Scientist: How does a small protein grip a helical surface where greasy side chains lie among charged ones? The target is a PE family protein from Corynebacterium, possibly a single domain of it, and the binder is a 71-residue minibinder.

Target: MTSGRIQVDVPVARSLLGDLQREADTQIRVHNADIPQVSAGALGRDFGEYEQRLAAAFGRLHDRIARQIVNVKEAAAAADADVALIAAVDVDNAGGFGGQR

Starting binder: MIRKLLKVLKSILDDDDDEVIDLISELPSKMDSGGTDALRELMKQFEDFQIDPKFEKKILEVLEYFQEKNQ

Backbone model:
């Protein structure tokens, strides 16, 4: 009946959120398979401590990117659940009595 | 949860990490030609770890759609 304040097209919104989740899954696999590597001695004999700093920094970068991808997947899944709930409420009883909040 | 999603997506698009680049930039004057090749491989690894352009395009599509709907 009436659409109210929410102006999402539910099938479009769910499709976009689903596509993002599937792409995030692909990126998680690809990213986790691409292991950070700084070979010992690759920069020369006197650079051991520096190589350790580089390896640690690459590890932190790799971890941060991995967390970002997972955060996208989880946030997209939560948003999709909200969209689905809104759609279900609209079908059952969009004009319901509860205007209290 | 849509509002949280938008915050997550914006933070990824705006996030830069210069730590690796800063460390790499400290080295060039101290290395021989073998070290230069190793540095080139490290830069390639840095680029390979960045968010993939296809994934970034999907992020932008979602962000733009919901920003228009979320005011």
């Amino acid at each position: 009946m009436t659409s109210g304040r929410i102006q999402v097209d539910v099938p479009v919104a769910r499709s976009l959120l689903g596509d993002l989740q599937r792409e995030a899954d692909t990126q998680i696999r690809v990213h986790n398979a691409d292991i950070p590597q700084v070979s010992a001695g690759a920069l020369g004999r006197d650079f051991g401590e520096y190589e350790q700093r580089l390896a640690a920094a690459f590890g932190r970068l790799h971890d941060r990117i991995a967390r970002q991808i997972v955060n996208v997947k989880e946030a997209a899944a939560a948003a999709d659940a909200d969209v689905a709930l809104i759609a279900a409420v609209d079908v059952d009883n969009a004009g319901g009595f509860g205007g209290q909040r | 949860m849509i509002r949280k999603l938008l915050k997550v997506l914006k933070s990824i698009l705006d996030d830069d990490d210069d730590e690796v680049i800063d460390l790499i930039s400290e080295l060039p004057s101290k290395m021989d030609s073998g070290g230069t090749d190793a540095l080139r491989e490290l830069m390639k690894q840095f680029e390979d770890f960045q968010i993939d352009p296809k994934f970034e395009k999907k992020i932008l599509e979602v962000l733009e759609y919901f920003q228009e709907k979320n005011q």

Colleague: It has to cover nonpolar surface without stranding charges away from water or a partner. The starting binder lays four helices against the target, with acidic side chains meeting the target's Arg53, Arg60 and Arg64. All structures and binding outcomes here are computed, and none is measured.

Scientist: Each design alters the best binder so far, the working design, and is compared with it. Does Ala38 to Thr weaken the predicted interaction?

Colleague: No, it is essentially unaffected. In the binder's third helix, Ala38 rests on the target's Ala42, whereas threonine leans on neighboring Leu43. One small contact replaces another, and the working design stays.

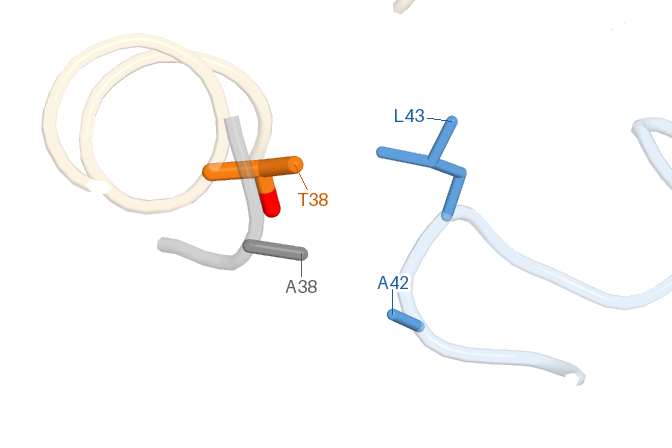
Ala38 to Thr near the target's Ala42 and Leu43, with the old side chain gray, the new one orange and target residues blue. Dashes in these pictures mark polar contacts in a single prediction; the text goes by what most predictions agree on, which may be fewer bonds.

Scientist: Do Asp48 to Glu, Ile59 to Lys and Val62 to Ile together compromise predicted binding?

Colleague: Yes, severely. Originally, the binder's Asp48 lies near the target's like-charged Asp34, Ile59 grazes its Leu20, and Val62 sits against its Leu16 and Leu20. The new design cannot be placed reliably, so its contacts are unknown. Lysine may be unwelcome in such greasy surroundings, but no substitution can be singled out.

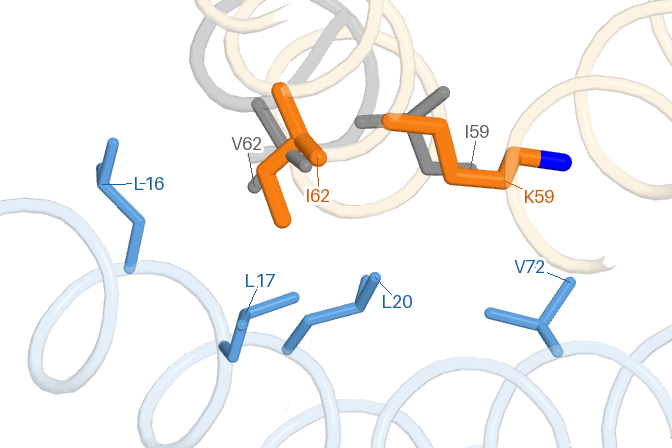
Val62 to Ile and Ile59 to Lys, with the target's Leu16, Leu17, Leu20 and Val72.

Scientist: Do Leu27 to Gln, Lys30 to Ala and Asp52 to Glu reduce the predicted affinity?

Colleague: No, it seems steady. Positions 27 and 30, in the binder's second helix, largely release the target's Phe47 and Tyr50, but the binder's Pro28 picks up both rings, perhaps compensating. Glu52 gains a hydrogen bond to the target's Gln27 while remaining near its like-charged Glu23. None is kept.

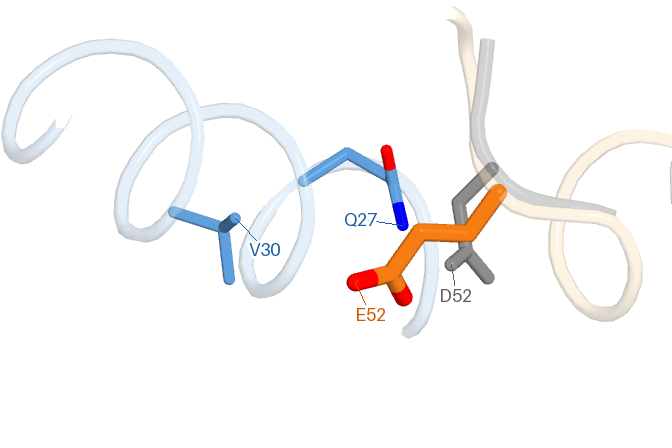
Asp52 to Glu, with the target's Gln27 and Val30.

Scientist: Can you tell me whether Glu19 to Gln, Leu27 to Gln and Gln45 to Leu improve the modelled affinity?

Colleague: No, it drops. Binder position 19 trades its salt bridge with the target's Arg60 for a hydrogen bond. Leu45 keeps the target's Pro36 but loses Phe58 and the hydrogen bond to Gln37's backbone. Glutamine at binder position 27 again only brushes the target's Tyr50, which was tolerated before, so I suspect the other two.

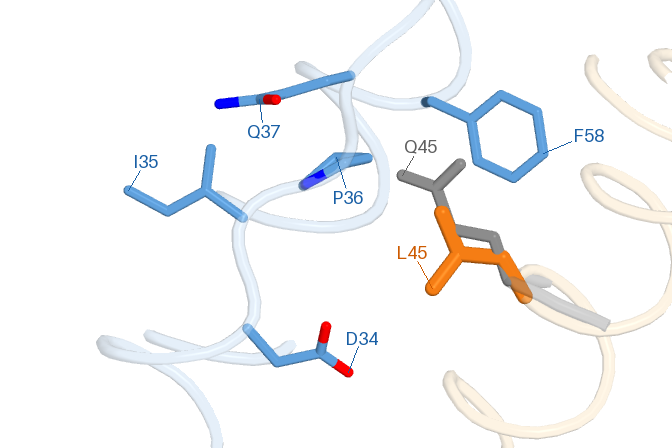
Gln45 to Leu, with the target's Pro36, Gln37 and Phe58.

Scientist: With Leu5 to Gly, is predicted binding tightened or loosened?

Colleague: Loosened, by the look of it. Leu5, in the binder's first helix, covers the target's Ala75, Ala76 and Ala79, whereas glycine scarcely reaches Ala75. Alanines offer a low, nonpolar surface, so the binder probably has to supply the bulk. Glycine may also destabilize the helix.

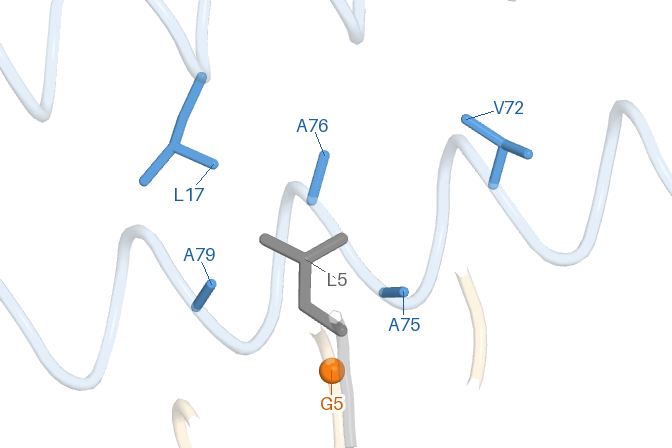
Leu5 to Gly, with the target's Ala75, Ala76 and Ala79.

Scientist: Do Ile2 to Val, Leu23 to Met and Gln45 to Gly weaken the modelled interaction?

Colleague: Yes, they weaken it. Binder position 2 moves from grazing the target's Ala79, Asp82 and Val83 to resting on its Ile6. Met23 preserves leucine's contacts with the target's Tyr50, Arg53 and Leu54. Gly45 gives up all of glutamine's contacts, making it the likeliest cause, though it isn't isolated.

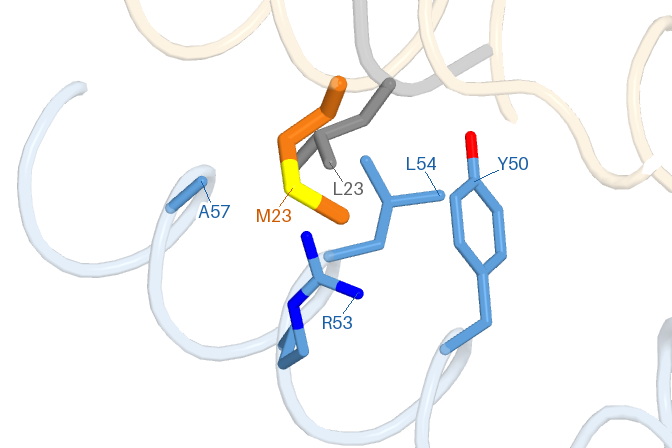
Leu23 to Met, with the target's Tyr50, Arg53 and Leu54.

Scientist: Does Phe49 to Met compromise predicted binding relative to the working design?

Colleague: No, it matches it. In the binder's third helix, methionine keeps the target's Pro36, Phe58, Leu61 and His62 while letting go of His31 and Asp34. The aromatic ring appears dispensable, but with no gain, the starting binder remains the working design.

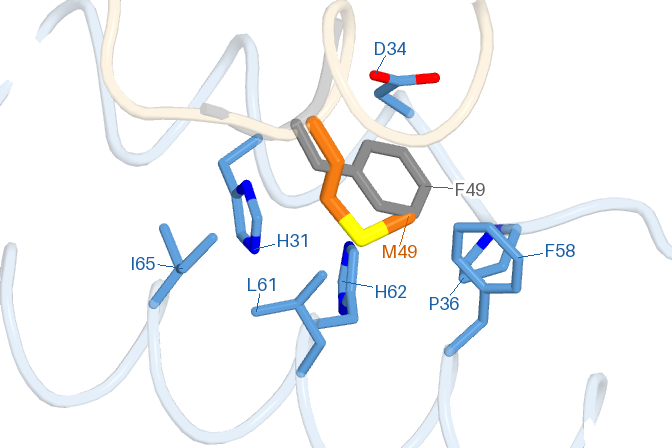
Phe49 to Met, with the target's His31, Asp34, Pro36, Phe58, Leu61 and His62.

Scientist: Do Leu5 to Phe, Ile12 to Ala and Lys58 to Leu reduce the computed affinity?

Colleague: No, it seems to increase, and all three enter the working design. The binder's Phe5 still covers the target's alanines and also reaches its Leu17 and Leu20. Ala12 mostly withdraws from the target's Gln68 and Val72. Leu58 gives up lysine's salt bridge to the target's Asp19 but adds packing against Leu20 and Glu23. Fuller burial of that Leu20 could explain the gain, although the credit belongs to the set.

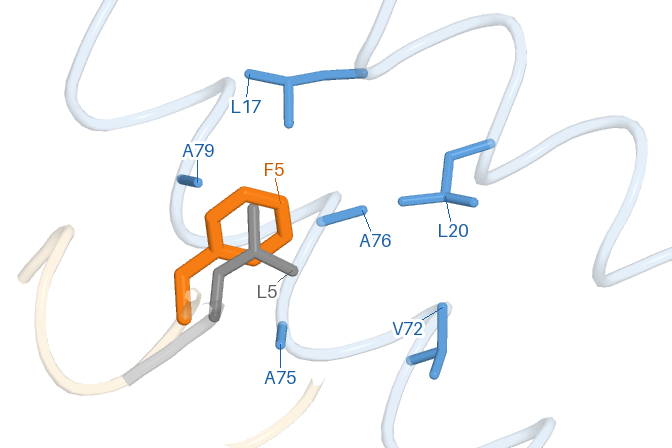
Leu5 to Phe, with the target's Leu17, Leu20, Ala75, Ala76 and Ala79.

Scientist: I'd like to know whether Val8 to Met improves the predicted affinity.

Colleague: No, it drops. Both side chains, on the binder's first helix, touch the target's Asn71, Val72 and Ala75. However, the binder's nearby Phe5 loses the target's Leu20, so the longer methionine may disturb the fit.

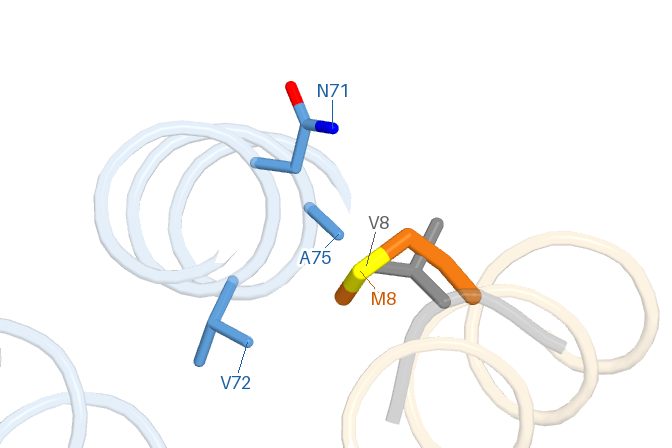
Val8 to Met, with the target's Asn71, Val72 and Ala75.

Scientist: With Glu19 to Lys, Phe49 to Tyr and Glu61 to Arg, is modelled binding tightened or loosened?

Colleague: Loosened, and by a lot. The binder's Lys19 loses the target's Ala57 and the salt bridge to Arg60, which a positive charge should repel. Tyr49 slips off the target's Phe58 and Leu61. Binder position 61 has no stable contact either way. Both losses could contribute.

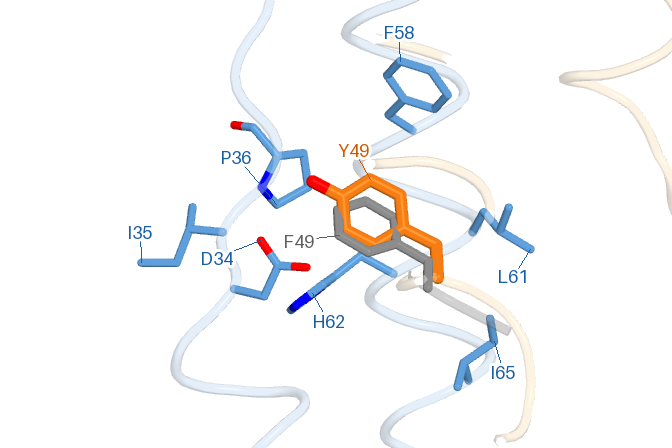
Phe49 to Tyr, with the target's Asp34, Pro36, Phe58, Leu61 and His62.

Scientist: Does Asp14 to Asn weaken the predicted interaction?

Colleague: No, it is essentially unaffected. This binder loop position makes no lasting target contact in either form, so its charge seems to matter little. Asp14 stays.

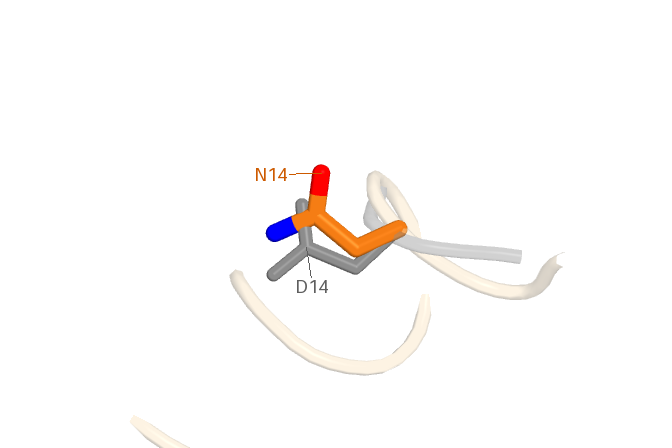
Asp14 to Asn, with no target residue close enough to draw.

Scientist: Does Phe49 to Thr compromise computed binding?

Colleague: No, it's an improvement, and Thr49 joins the working design. Threonine keeps the target's Leu61 and His62 while leaving Asp34, Pro36 and Phe58. A small polar side chain might suit this partly polar spot better than a long or aromatic one, but the contacts alone don't explain the gain.

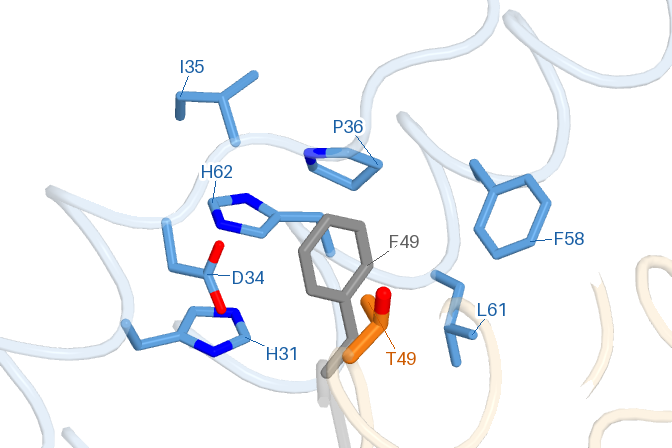
Phe49 to Thr, with the target's Asp34, Pro36, Phe58, Leu61 and His62.

Scientist: Does Leu27 to Ile reduce the predicted affinity?

Colleague: No, it seems steady. The binder's Leu27 now touches the target's Leu43 and Tyr50, and isoleucine keeps only Tyr50. The salt bridge from the binder's Glu26 to the target's Arg53 also goes, apparently at little cost. Leucine stays.

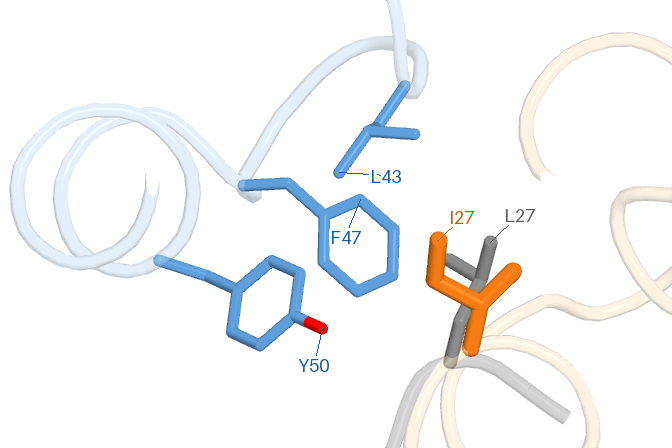
Leu27 to Ile, with the target's Leu43, Phe47 and Tyr50.

Scientist: Can you say whether Leu9 to Asp improves the modelled affinity?

Colleague: No, it drops. Leu9, in the binder's first helix, lies against the target's Val72, and aspartate makes no lasting contact. A carboxylate is costly to strip of water, and valine offers it no partner, which probably explains the loss.

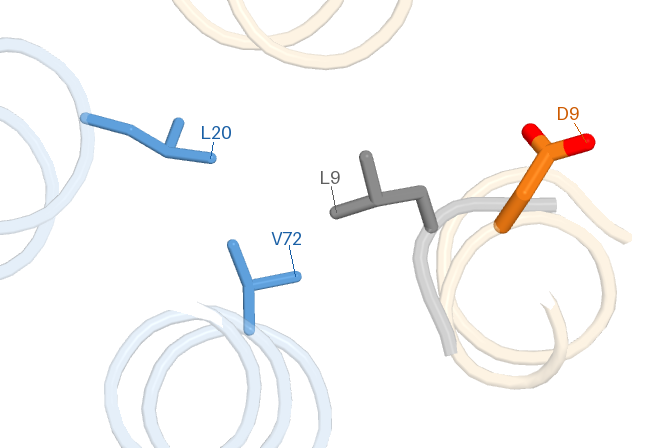
Leu9 to Asp, with the target's Leu20 and Val72.

Scientist: With Asp14 to Asn, Asp15 to Thr and Val62 to Thr, is predicted binding tightened or loosened?

Colleague: Seemingly neither. Binder position 14 remains out of contact, and Thr15 loses the salt bridge to the target's Arg64, which the binder's Asp17 also pairs with. Thr62, shaped much like valine, still meets the target's Leu20. The working design is unchanged.

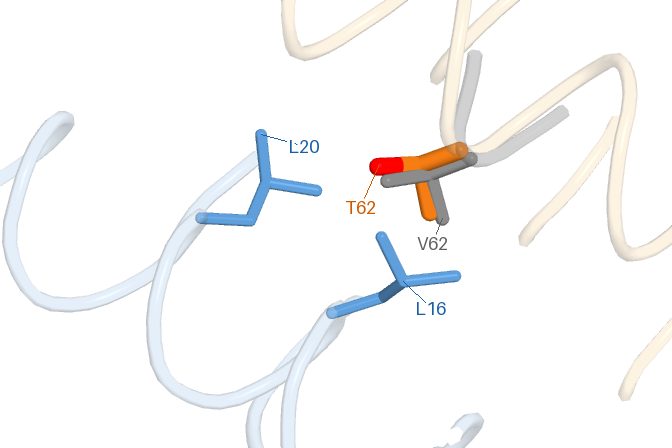
Val62 to Thr, with the target's Leu16 and Leu20.

Scientist: Do Met31 to Ala, Ile51 to Pro and Val62 to Thr weaken the computed interaction?

Colleague: Yes, they weaken it. In the binder's loops, Ala31 nearly loses methionine's hold on the target's Phe47, while Pro51 settles against its Ile65, which isoleucine only grazed. Thr62 keeps the target's Leu20 and was tolerated before. That suggests lost cover over Phe47 or a loop constrained by proline.

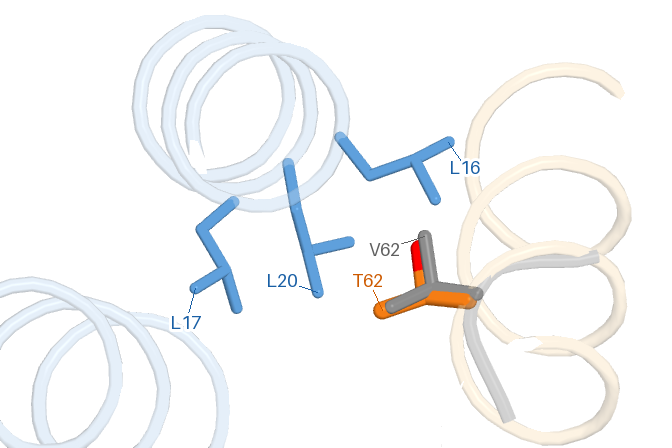
Val62 to Thr, with the target's Leu16, Leu17 and Leu20.

Scientist: Do Glu19 to Leu, Leu23 to Phe and Leu58 to Ser compromise predicted binding?

Colleague: Yes, badly. The binder's Leu19 cannot form the salt bridge to the target's Arg60. Phe23 leaves the target's Arg53 and Leu54 for Leu43, Phe47 and Tyr50, losing a backbone hydrogen bond to Tyr50, which suggests the second helix has shifted. Ser58 hardly reaches the target's Leu20, and the binder's Phe5 loses it too. Any of the three could contribute.

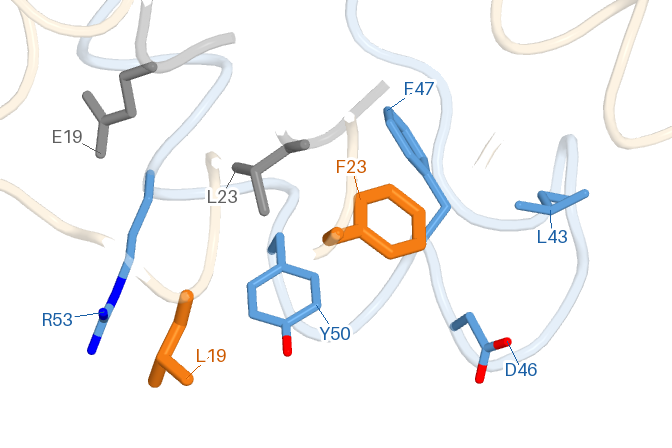
Leu23 to Phe and Glu19 to Leu, with the old binder laid onto the new pose near the target's Leu43, Phe47, Tyr50 and Arg53.

Scientist: Does Leu27 to Pro reduce the modelled affinity?

Colleague: No, it seems steady. Proline loses the target's Leu43 and just brushes Tyr50, but the binder's Pro28 takes over Phe47 from Lys30. The binder's Asp18 also replaces Asp17 opposite the target's Arg64, and Glu26 loses its salt bridge. Neighbors appear to compensate, and leucine stays.

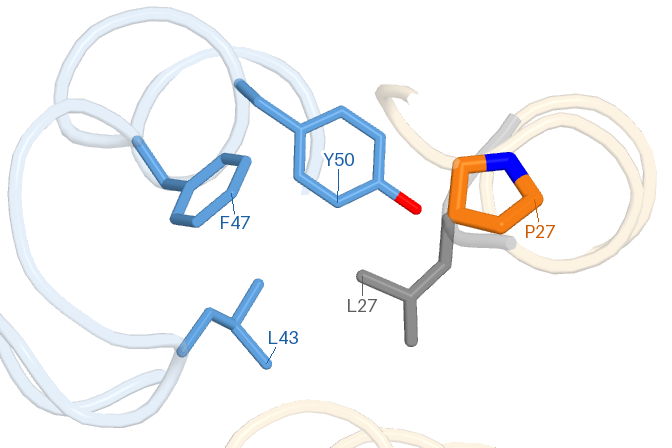
Leu27 to Pro, with the target's Leu43, Phe47 and Tyr50.

Scientist: Which design is best overall?

Colleague: The one carrying Leu5 to Phe, Ile12 to Ala, Lys58 to Leu and Phe49 to Thr. It is predicted to bind better than the start, with a confidently modelled interface.

Final binder: MIRKFLKVLKSALDDDDDEVIDLISELPSKMDSGGTDALRELMKQFEDTQIDPKFEKLILEVLEYFQEKNQ

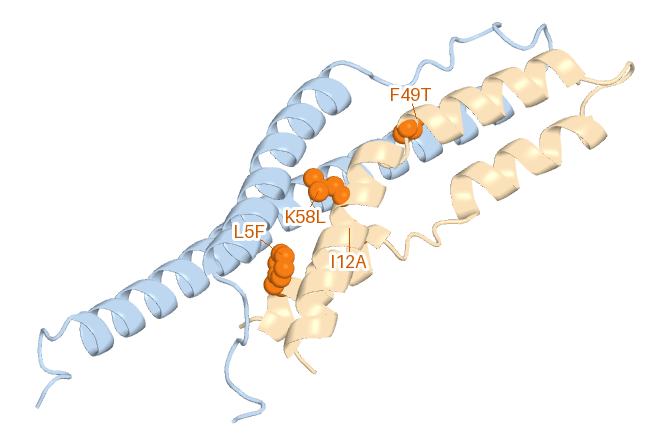
The final complex, with the target pale blue, the binder pale orange and side chains that differ from the start as orange spheres.

Scientist: So what does this target want from a binder?

Colleague: The predictions favor nonpolar cover around the target's Leu17, Leu20, Val72 and nearby alanines: a bulky side chain at binder position 5, compact valine at 8, and leucine at 9 and, less certainly, 58. The binder's Val20, Phe46, Phe55, Tyr65 and Phe66 also carry the modelled interface, though they go untested.

They favor threonine over phenylalanine at binder position 49, and probably Glu19 facing the target's Arg60 and Gln45 bonding to its backbone. Every design replacing either of those two fares worse, though always with other substitutions. Binder positions 14, 27 and 38 look forgiving.

They argue against glycine at binder position 5, methionine at 8 and aspartate at 9. More tentatively, avoid lysine at 19 or 59, a large ring at 23, and shrinking the side chains at 31 or 58.